Design review of a minibinder for MazF

The target was the mRNA interferase MazF from the endosymbiont DhMRE of Dentiscutata heterogama.

Target sequence: MASGEVKKGEVYLYWIGRKEARGSEIKKIRPGVVVFTDNLNKWNYRFIVAPITKRTKTFLDFEVPVIVNNKEGLAILDQIKTVDKSRLIKKLGKLTEKEMLMIREKIDLVFD

Starting binder: QRSPEDERLFRGLARIMRARGLDPNEPSPDEPEPRLSPEEVAAQNAHTAEQLVRAMADPVAFRARWARGEFDAP

The two are predicted to dock like this:
Amino acid sequence: MASGEVKKGEVYLYWIGRKEARGSEIKKIRPGVVVFTDNLNKWNYRFIVAPITKRTKTFLDFEVPVIVNNKEGLAILDQIKTVDKSRLIKKLGKLTEKEMLMIREKIDLVFD
Amino acid sequence: QRSPEDERLFRGLARIMRARGLDPNEPSPDEPEPRLSPEEVAAQNAHTAEQLVRAMADPVAFRARWARGEFDAP
Repeated sequence: MASGEVKKGEVYLYWIGRKEARGSEIKKIRPGVVVFTDNLNKWNYRFIVAPITKRTKTFLDFEVPVIVNNKEGLAILDQIKTVDKSRLIKKLGKLTEKEMLMIREKIDLVFD
Repeated sequence: QRSPEDERLFRGLARIMRARGLDPNEPSPDEPEPRLSPEEVAAQNAHTAEQLVRAMADPVAFRARWARGEFDAP
């Protein structure tokens, strides 16, 4: 579990699966970028995360090209989910300001 | 308090999520596993748990596997 403050633009490995009293069921581990942090009180415990895929061949309206650890990928903005901090495993890196601006521009399209 | 820019960003993200029936202020439900049998779910969970343990034990090796696409959805 990530131990430090999680910031917008940071890329994490996170897990998907059920949390259960008898132990969590992990279905998938995938990389994702934190596109928003929810600052409830003084601690952010919930994050909106966009998954990153290694597909680079086609750009759709809500796909943004990114580079993480020198590998190309796409941030998939129409597959965003809110996750709690316990799902964030390990920081992989951080997107550039240009990449984050592209993400903001794609999100702005919902208002056109 | 959010900046106007962050508020606009949240409103856009919220619209995308609400179109999918998701509440941006609550943890999203687990992704449904379409057409998976209980046996396939159990196998997938065991595989994913092994990947998580390996990631924590050897992050360099795990990043190499990630780079090769071993964790992409089908």

All structures and outcomes described here were predicted by a model, and none was measured in an experiment.

Step 1. Predicted affinity for the Q44→E/M56→Q variant went up. In the binder's second helix, Q44 had made no steady contact, whereas E44 formed a salt bridge with target K28. M56 had grazed target M1 and I89, and Q56 only grazed K90. The new charge pair may have helped, but the pose also shifted, so the cause was uncertain. This variant became the template.

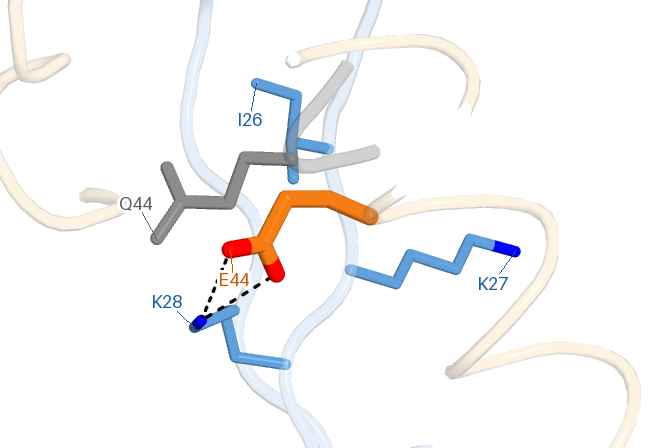
Q44→E beside target I26, K27 and K28, with the old side chain gray, the new one orange and target residues blue. The close-ups each come from a single predicted structure, whose polar contacts are dashed; the text follows the consensus of the predictions, so the two can differ.

Step 2. Once D6→Q/F10→M/P74→D was introduced, the binder was predicted to be far weaker, with no reliable pose. In the first helix, D6 had paired with target K8, and F10 had rested against target F36 and I48. The terminal P74 had made only glancing contacts. Losing a charge and an aromatic ring together could explain the result. The template was kept.

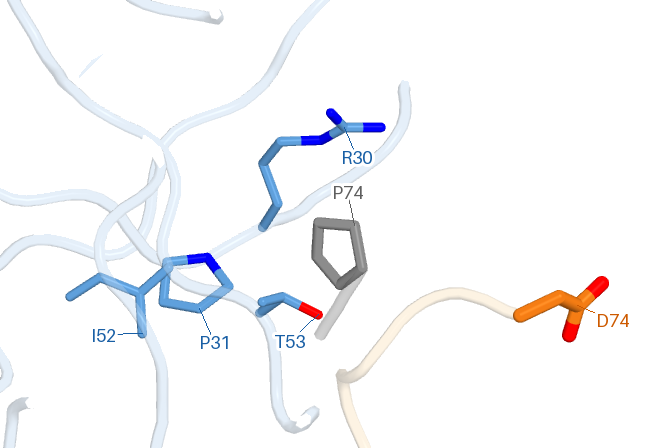
P74→D near target R30, P31, I52 and T53, with the variant laid onto the earlier pose.

Step 3. Consider F10→A/E31→M, which greatly worsened predicted binding and left the placement uncertain. Alanine removed the ring that had covered target F36 and I48, while methionine removed the loop charge that had paired with target R18 and K81. Either loss could have mattered, and neither mutation was retained.

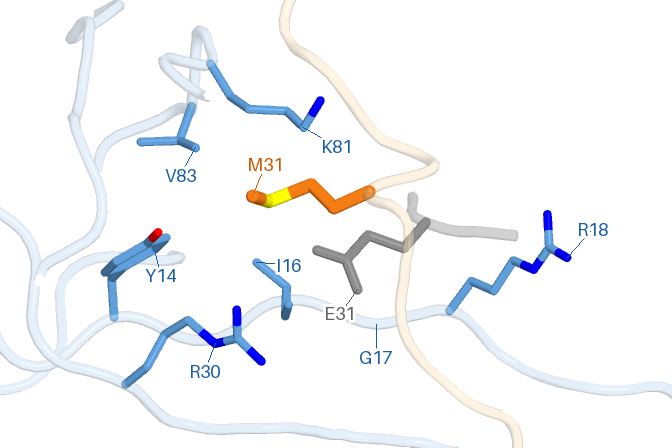
E31→M among target residues including G17, R18, R30 and K81.

Step 4. The modelled affinity conferred by E33→F/R68→L exceeded that of the template. Loop residue E33 had only skimmed target R18, K19, E20 and I26. F33 packed against all four and formed a backbone hydrogen bond with K19, as did binder E31. In the third helix, L68 brushed target K54, where R68 had made no steady contact. A better-seated loop was a plausible cause, though not an isolated one. Both mutations were carried forward.

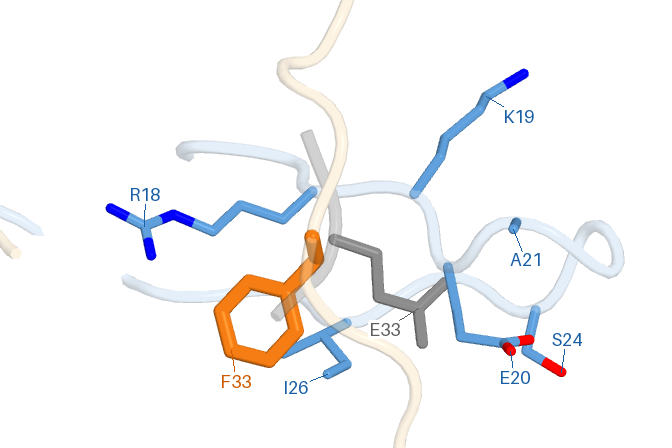
E33→F beside target R18, K19, E20, S24 and I26.

Step 5. The short version for R63→Y: likely better binding. From the third helix, R63 had packed only against target N69. Y63 kept that contact and added P31, V68, K71 and L92. The ring presumably suited this partly hydrophobic patch better than a flexible, charged arginine. As the sole mutation, it could take the credit, and it joined the template.

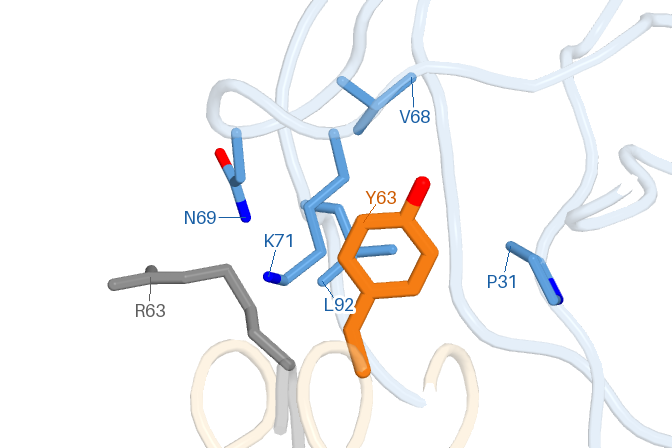
R63→Y with target P31, V68, N69, K71 and L92.

Step 6. Predicted affinity for the R2→E/L22→P/E31→R variant fell sharply. Near the N terminus, R2 had lain against target F36 and paired with D38. Loop residue E31 had bonded to the target backbone at G17 and K19 and paired with K81, while L22 had just reached target I80. None of the replacements held a steady contact. Both charge reversals probably put like charges where opposite ones had met. The template stayed.

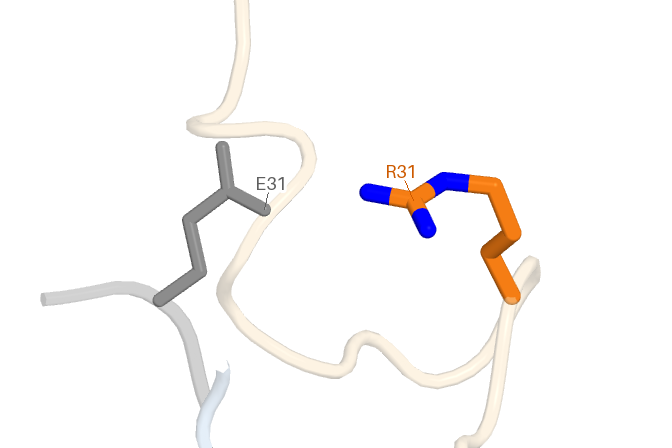
E31→R with the old binder laid onto the new pose and no target residue near enough to draw.

Step 7. With M17→Q/P24→S introduced, the binder was expected to be much weaker and could not be placed with confidence. M17, in the first helix, had nestled among target I48, I80, K81 and T82, a site probably ill suited to a polar amide. P24 had bonded to target T82 through its backbone, and serine may have loosened that loop. Both mutations were dropped.

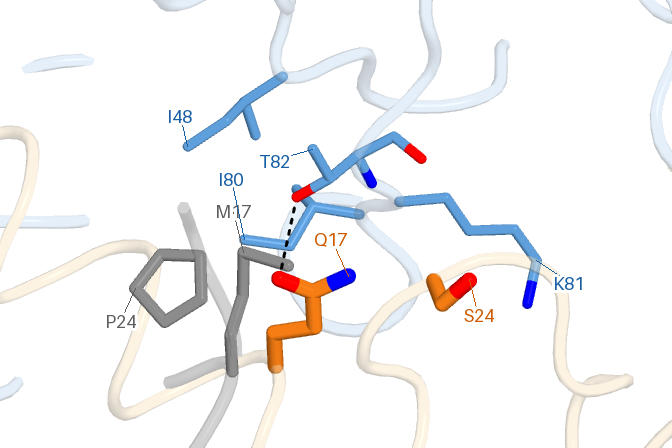
M17→Q/P24→S near target I48, I80, K81 and T82.

Step 8. R2→Y/D23→H/P59→Y made predicted binding much worse, and no dependable pose emerged. Tyrosine could not reproduce R2's salt bridge with target D38. Loop residue D23 had hardly reached target T82, and P59 had packed against target K90 from the third helix. Lost charge pairing or added bulk might have been responsible. The template was unchanged.

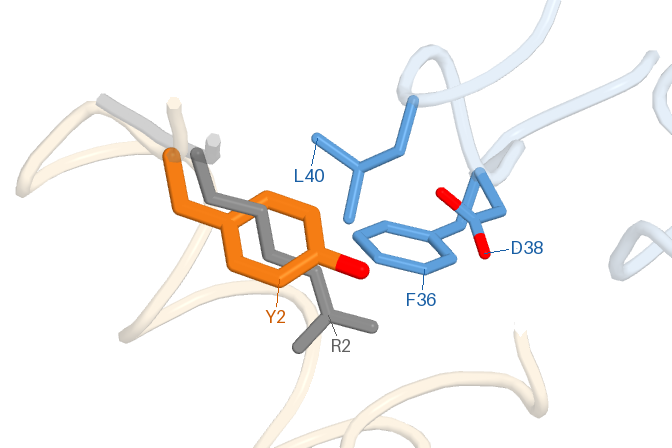
R2→Y beside target F36, D38 and L40.

Step 9. The computed affinity conferred by R8→H/M17→V trailed far behind that of the template, with the binder's position unresolved. In the first helix, R8 had paired with target D108 and leaned on F111, and histidine offered less reach and little charge. Valine was hydrophobic but perhaps too short to span the site between target I48 and T82 as M17 had. It also favors helices less. Neither was adopted.

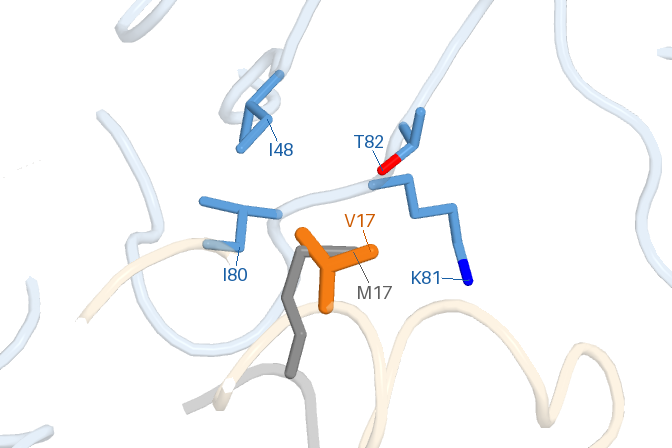
M17→V facing target I48, I80, K81 and T82.

Step 10. The short version for R15→W/L52→Y/A64→Q: likely no change in binding. In the first helix, W15 still touched target V110 but lost arginine's hydrogen bond to that backbone and its contact with F111. In the second, Y52 packed against target I29 and I89 as leucine had. In the third, Q64 gained a hydrogen bond to the backbone of target N69 and closer contact with K71. Gains and losses may have cancelled, and the template was kept.

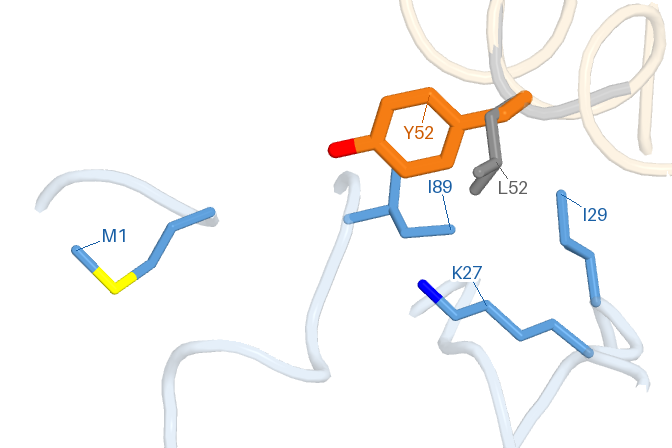
L52→Y near target M1, K27, I29 and I89.

Step 11. Predicted affinity for the M17→R/N25→T/Q51→G variant dropped steeply, and the model gave no trustworthy pose. Arginine brought a positive charge to a site bordered by target I48, I80 and K81. Loop residue N25 and second-helix Q51 had only grazed target R46 and I29, respectively, although glycine could have destabilized the helix. As with glutamine and valine, the result suggested a preference for M17 without proving it. Nothing was carried forward.

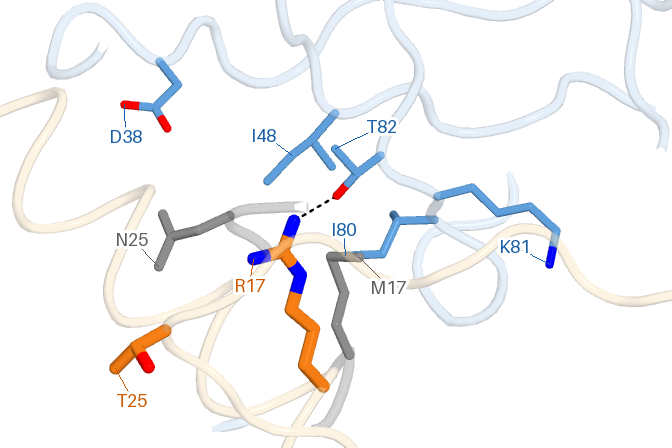
M17→R/N25→T near target D38, I48, I80, K81 and T82.

Step 12. Once E31→D/Y63→L was introduced, the binder became weaker in the prediction. The shorter D31 lost glutamate's salt bridge with target K81 and its backbone bonds to G17 and K19, and merely brushed R18. L63 kept most of tyrosine's contacts but missed target K71. Reduced reach at either position could have accounted for the decline. The template stayed.

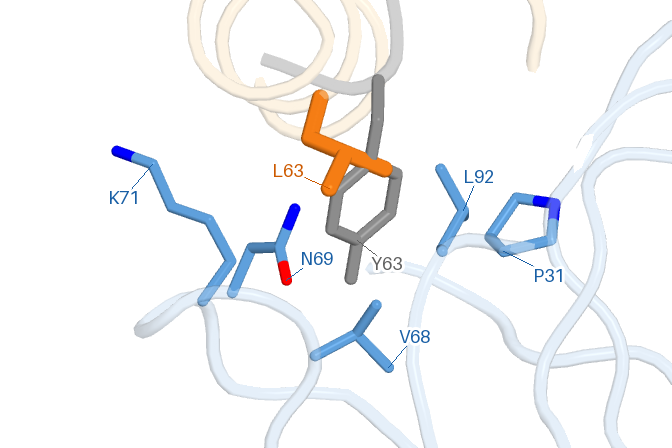
Y63→L with target P31, V68, N69, K71 and L92.

Step 13. Consider R20→F/Q51→L, which worsened modelled binding. From the first helix, R20 had hydrogen-bonded to the backbone of target D78 and I80 and packed against D78 and Q79. F20, with no side-chain donor, kept only the D78 packing. L51 skimmed target I29 just as glutamine had, making the lost hydrogen bonds the likelier explanation. Both mutations were set aside.

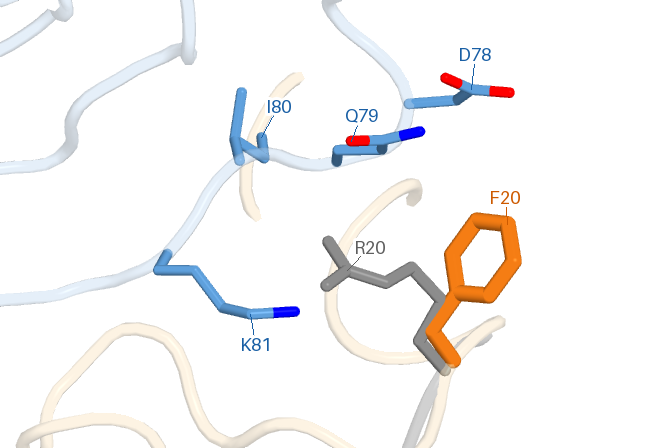
R20→F beside target D78, Q79, I80 and K81.

Step 14. The predicted affinity conferred by F33→E/Q56→M/A67→M surpassed that of the template. E33 gave up the ring's contacts with target K19, E20 and I26, but kept R18 and formed a salt bridge with K27. M56 packed against target I89 and K90, which glutamine had only grazed. In the third helix, M67 added target K54 to alanine's contact with K71. Two of these mutations restored starting residues, so F33 and Q56 had apparently not been essential. This variant became the template.

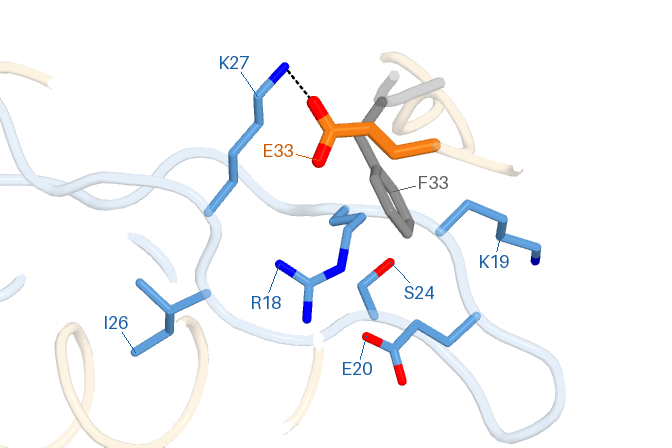
F33→E among target R18, K19, E20, S24, I26 and K27.

Step 15. The short version for Q1→D: likely no change in binding. Both residues merely brushed target L40 from the binder's N terminus, which suggested a peripheral position. Binder E5 lost its salt bridge and packing with target R104 at no evident cost. The template retained Q1.

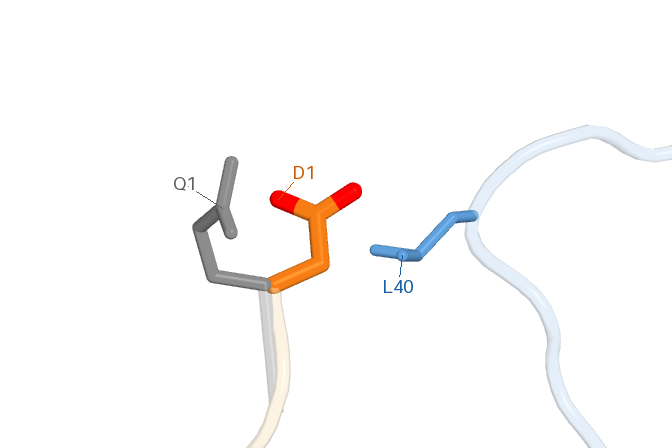
Q1→D beside target L40.

Step 16. Predicted affinity for the I16→A/E33→K variant went down. I16 had reached from the first helix to target F62, D78, I80 and V110, whereas A16 touched only F111. Binder R8, R11 and R15 also lost contacts with the target's V110 and F111 region. K33 traded the salt bridge with target K27 for one with E20. Lost hydrophobic packing seemed the likelier cause, though it was not tested alone. The template was kept.

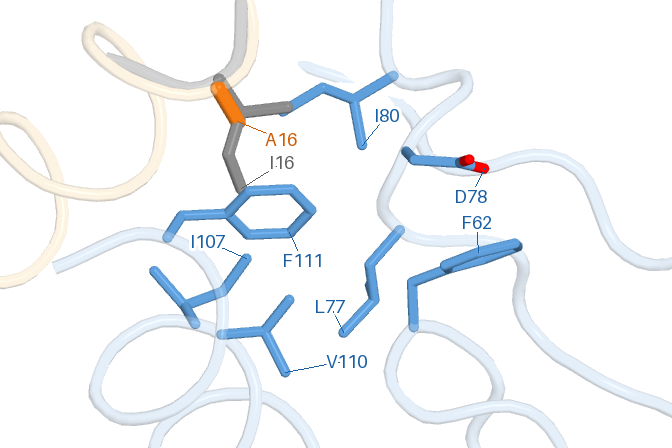
I16→A near target F62, D78, I80, I107, V110 and F111.

Step 17. With E31→R introduced alone, the binder was predicted to be weaker. R31 kept the backbone hydrogen bond to target K19 and packed against R18, but this brought two positive charges together. Binder D30 also lost its hydrogen bonds to target G17 and S24. Repulsion probably contributed, although the earlier variants with neutral methionine and shorter aspartate hinted that charge and length both mattered. E31 stayed.

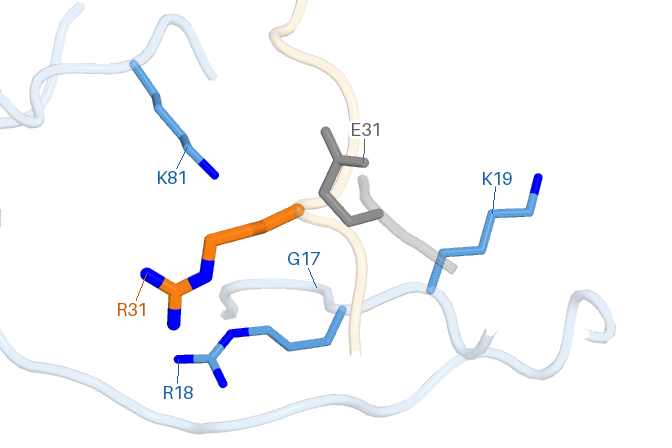
E31→R beside target G17, R18, K19 and K81.

Step 18. D6→M/L52→I/Y63→H greatly worsened expected binding. M6 exchanged salt bridges with target K8 and R104 for packing against F36, D38 and I48. I52 kept target I29 and I89 but lost M1 and I26. H63 retained most of tyrosine's packing, with a hydrogen bond to target N69 replacing one to the V68 backbone. Binder R8 also lost its salt bridge with target D108. Weaker charge pairing along the first helix may have contributed, and the template stayed.

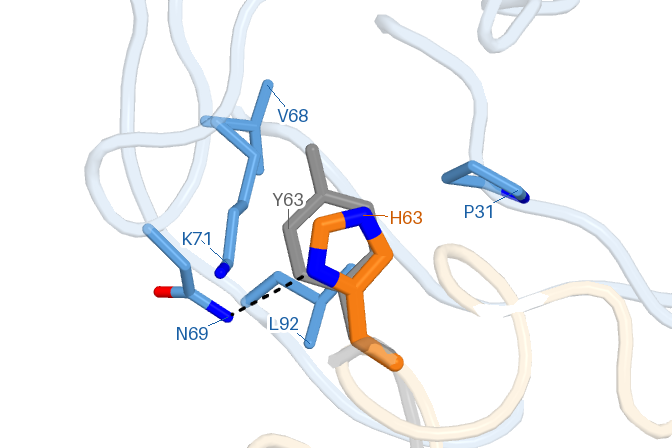
Y63→H with target P31, V68, N69, K71 and L92.

The best design was the template from step 14, predicted to bind far better than the start. Its net mutations were Q44→E/R63→Y/A67→M/R68→L. In its confidently modelled interface, binder E44 paired with target R18 instead of K28.

Final binder: QRSPEDERLFRGLARIMRARGLDPNEPSPDEPEPRLSPEEVAAENAHTAEQLVRAMADPVAFYARWMLGEFDAP

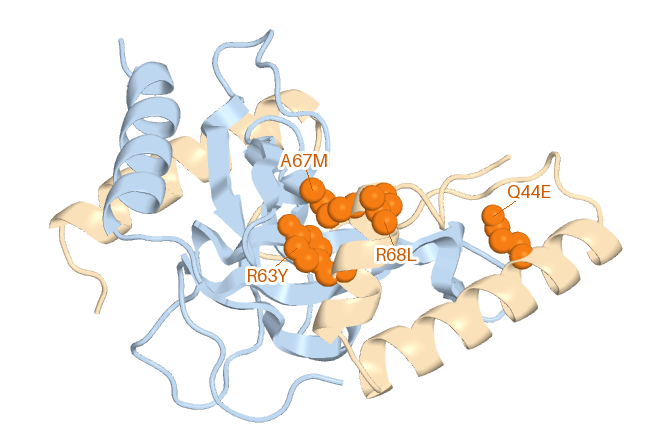
The final complex, with the target pale blue, the binder pale orange and side chains that differ from the start shown as orange spheres.

The predictions favored a first helix with large hydrophobic side chains at binder F10, L13, I16 and M17, covering target F36, I48, F62, I80 and V110. Around them, they favored complementary charges: binder R2 at target D38, D6 at K8 and R104, and R8 at D108. Binder R20 supplied hydrogen bonding to the target backbone at I80. Most of this evidence came from combined mutations, and L13 was never varied.

Further along, the predictions favored acidic binder residues, D30, E31, E33 and E44, against the target's basic surface around R18, K19, K27 and R87. Binder L52 and M56 provided hydrophobic packing on target I89, and W66 and M67 lay against K54. The clearest single gain was tyrosine at binder position 63, against target P31, V68 and L92.

The predictions argued against arginine at binder position 31 and, less directly, against shrinking F10 or I16, replacing M17 or Y63, or removing the charges at positions 2, 6, 8 and 20.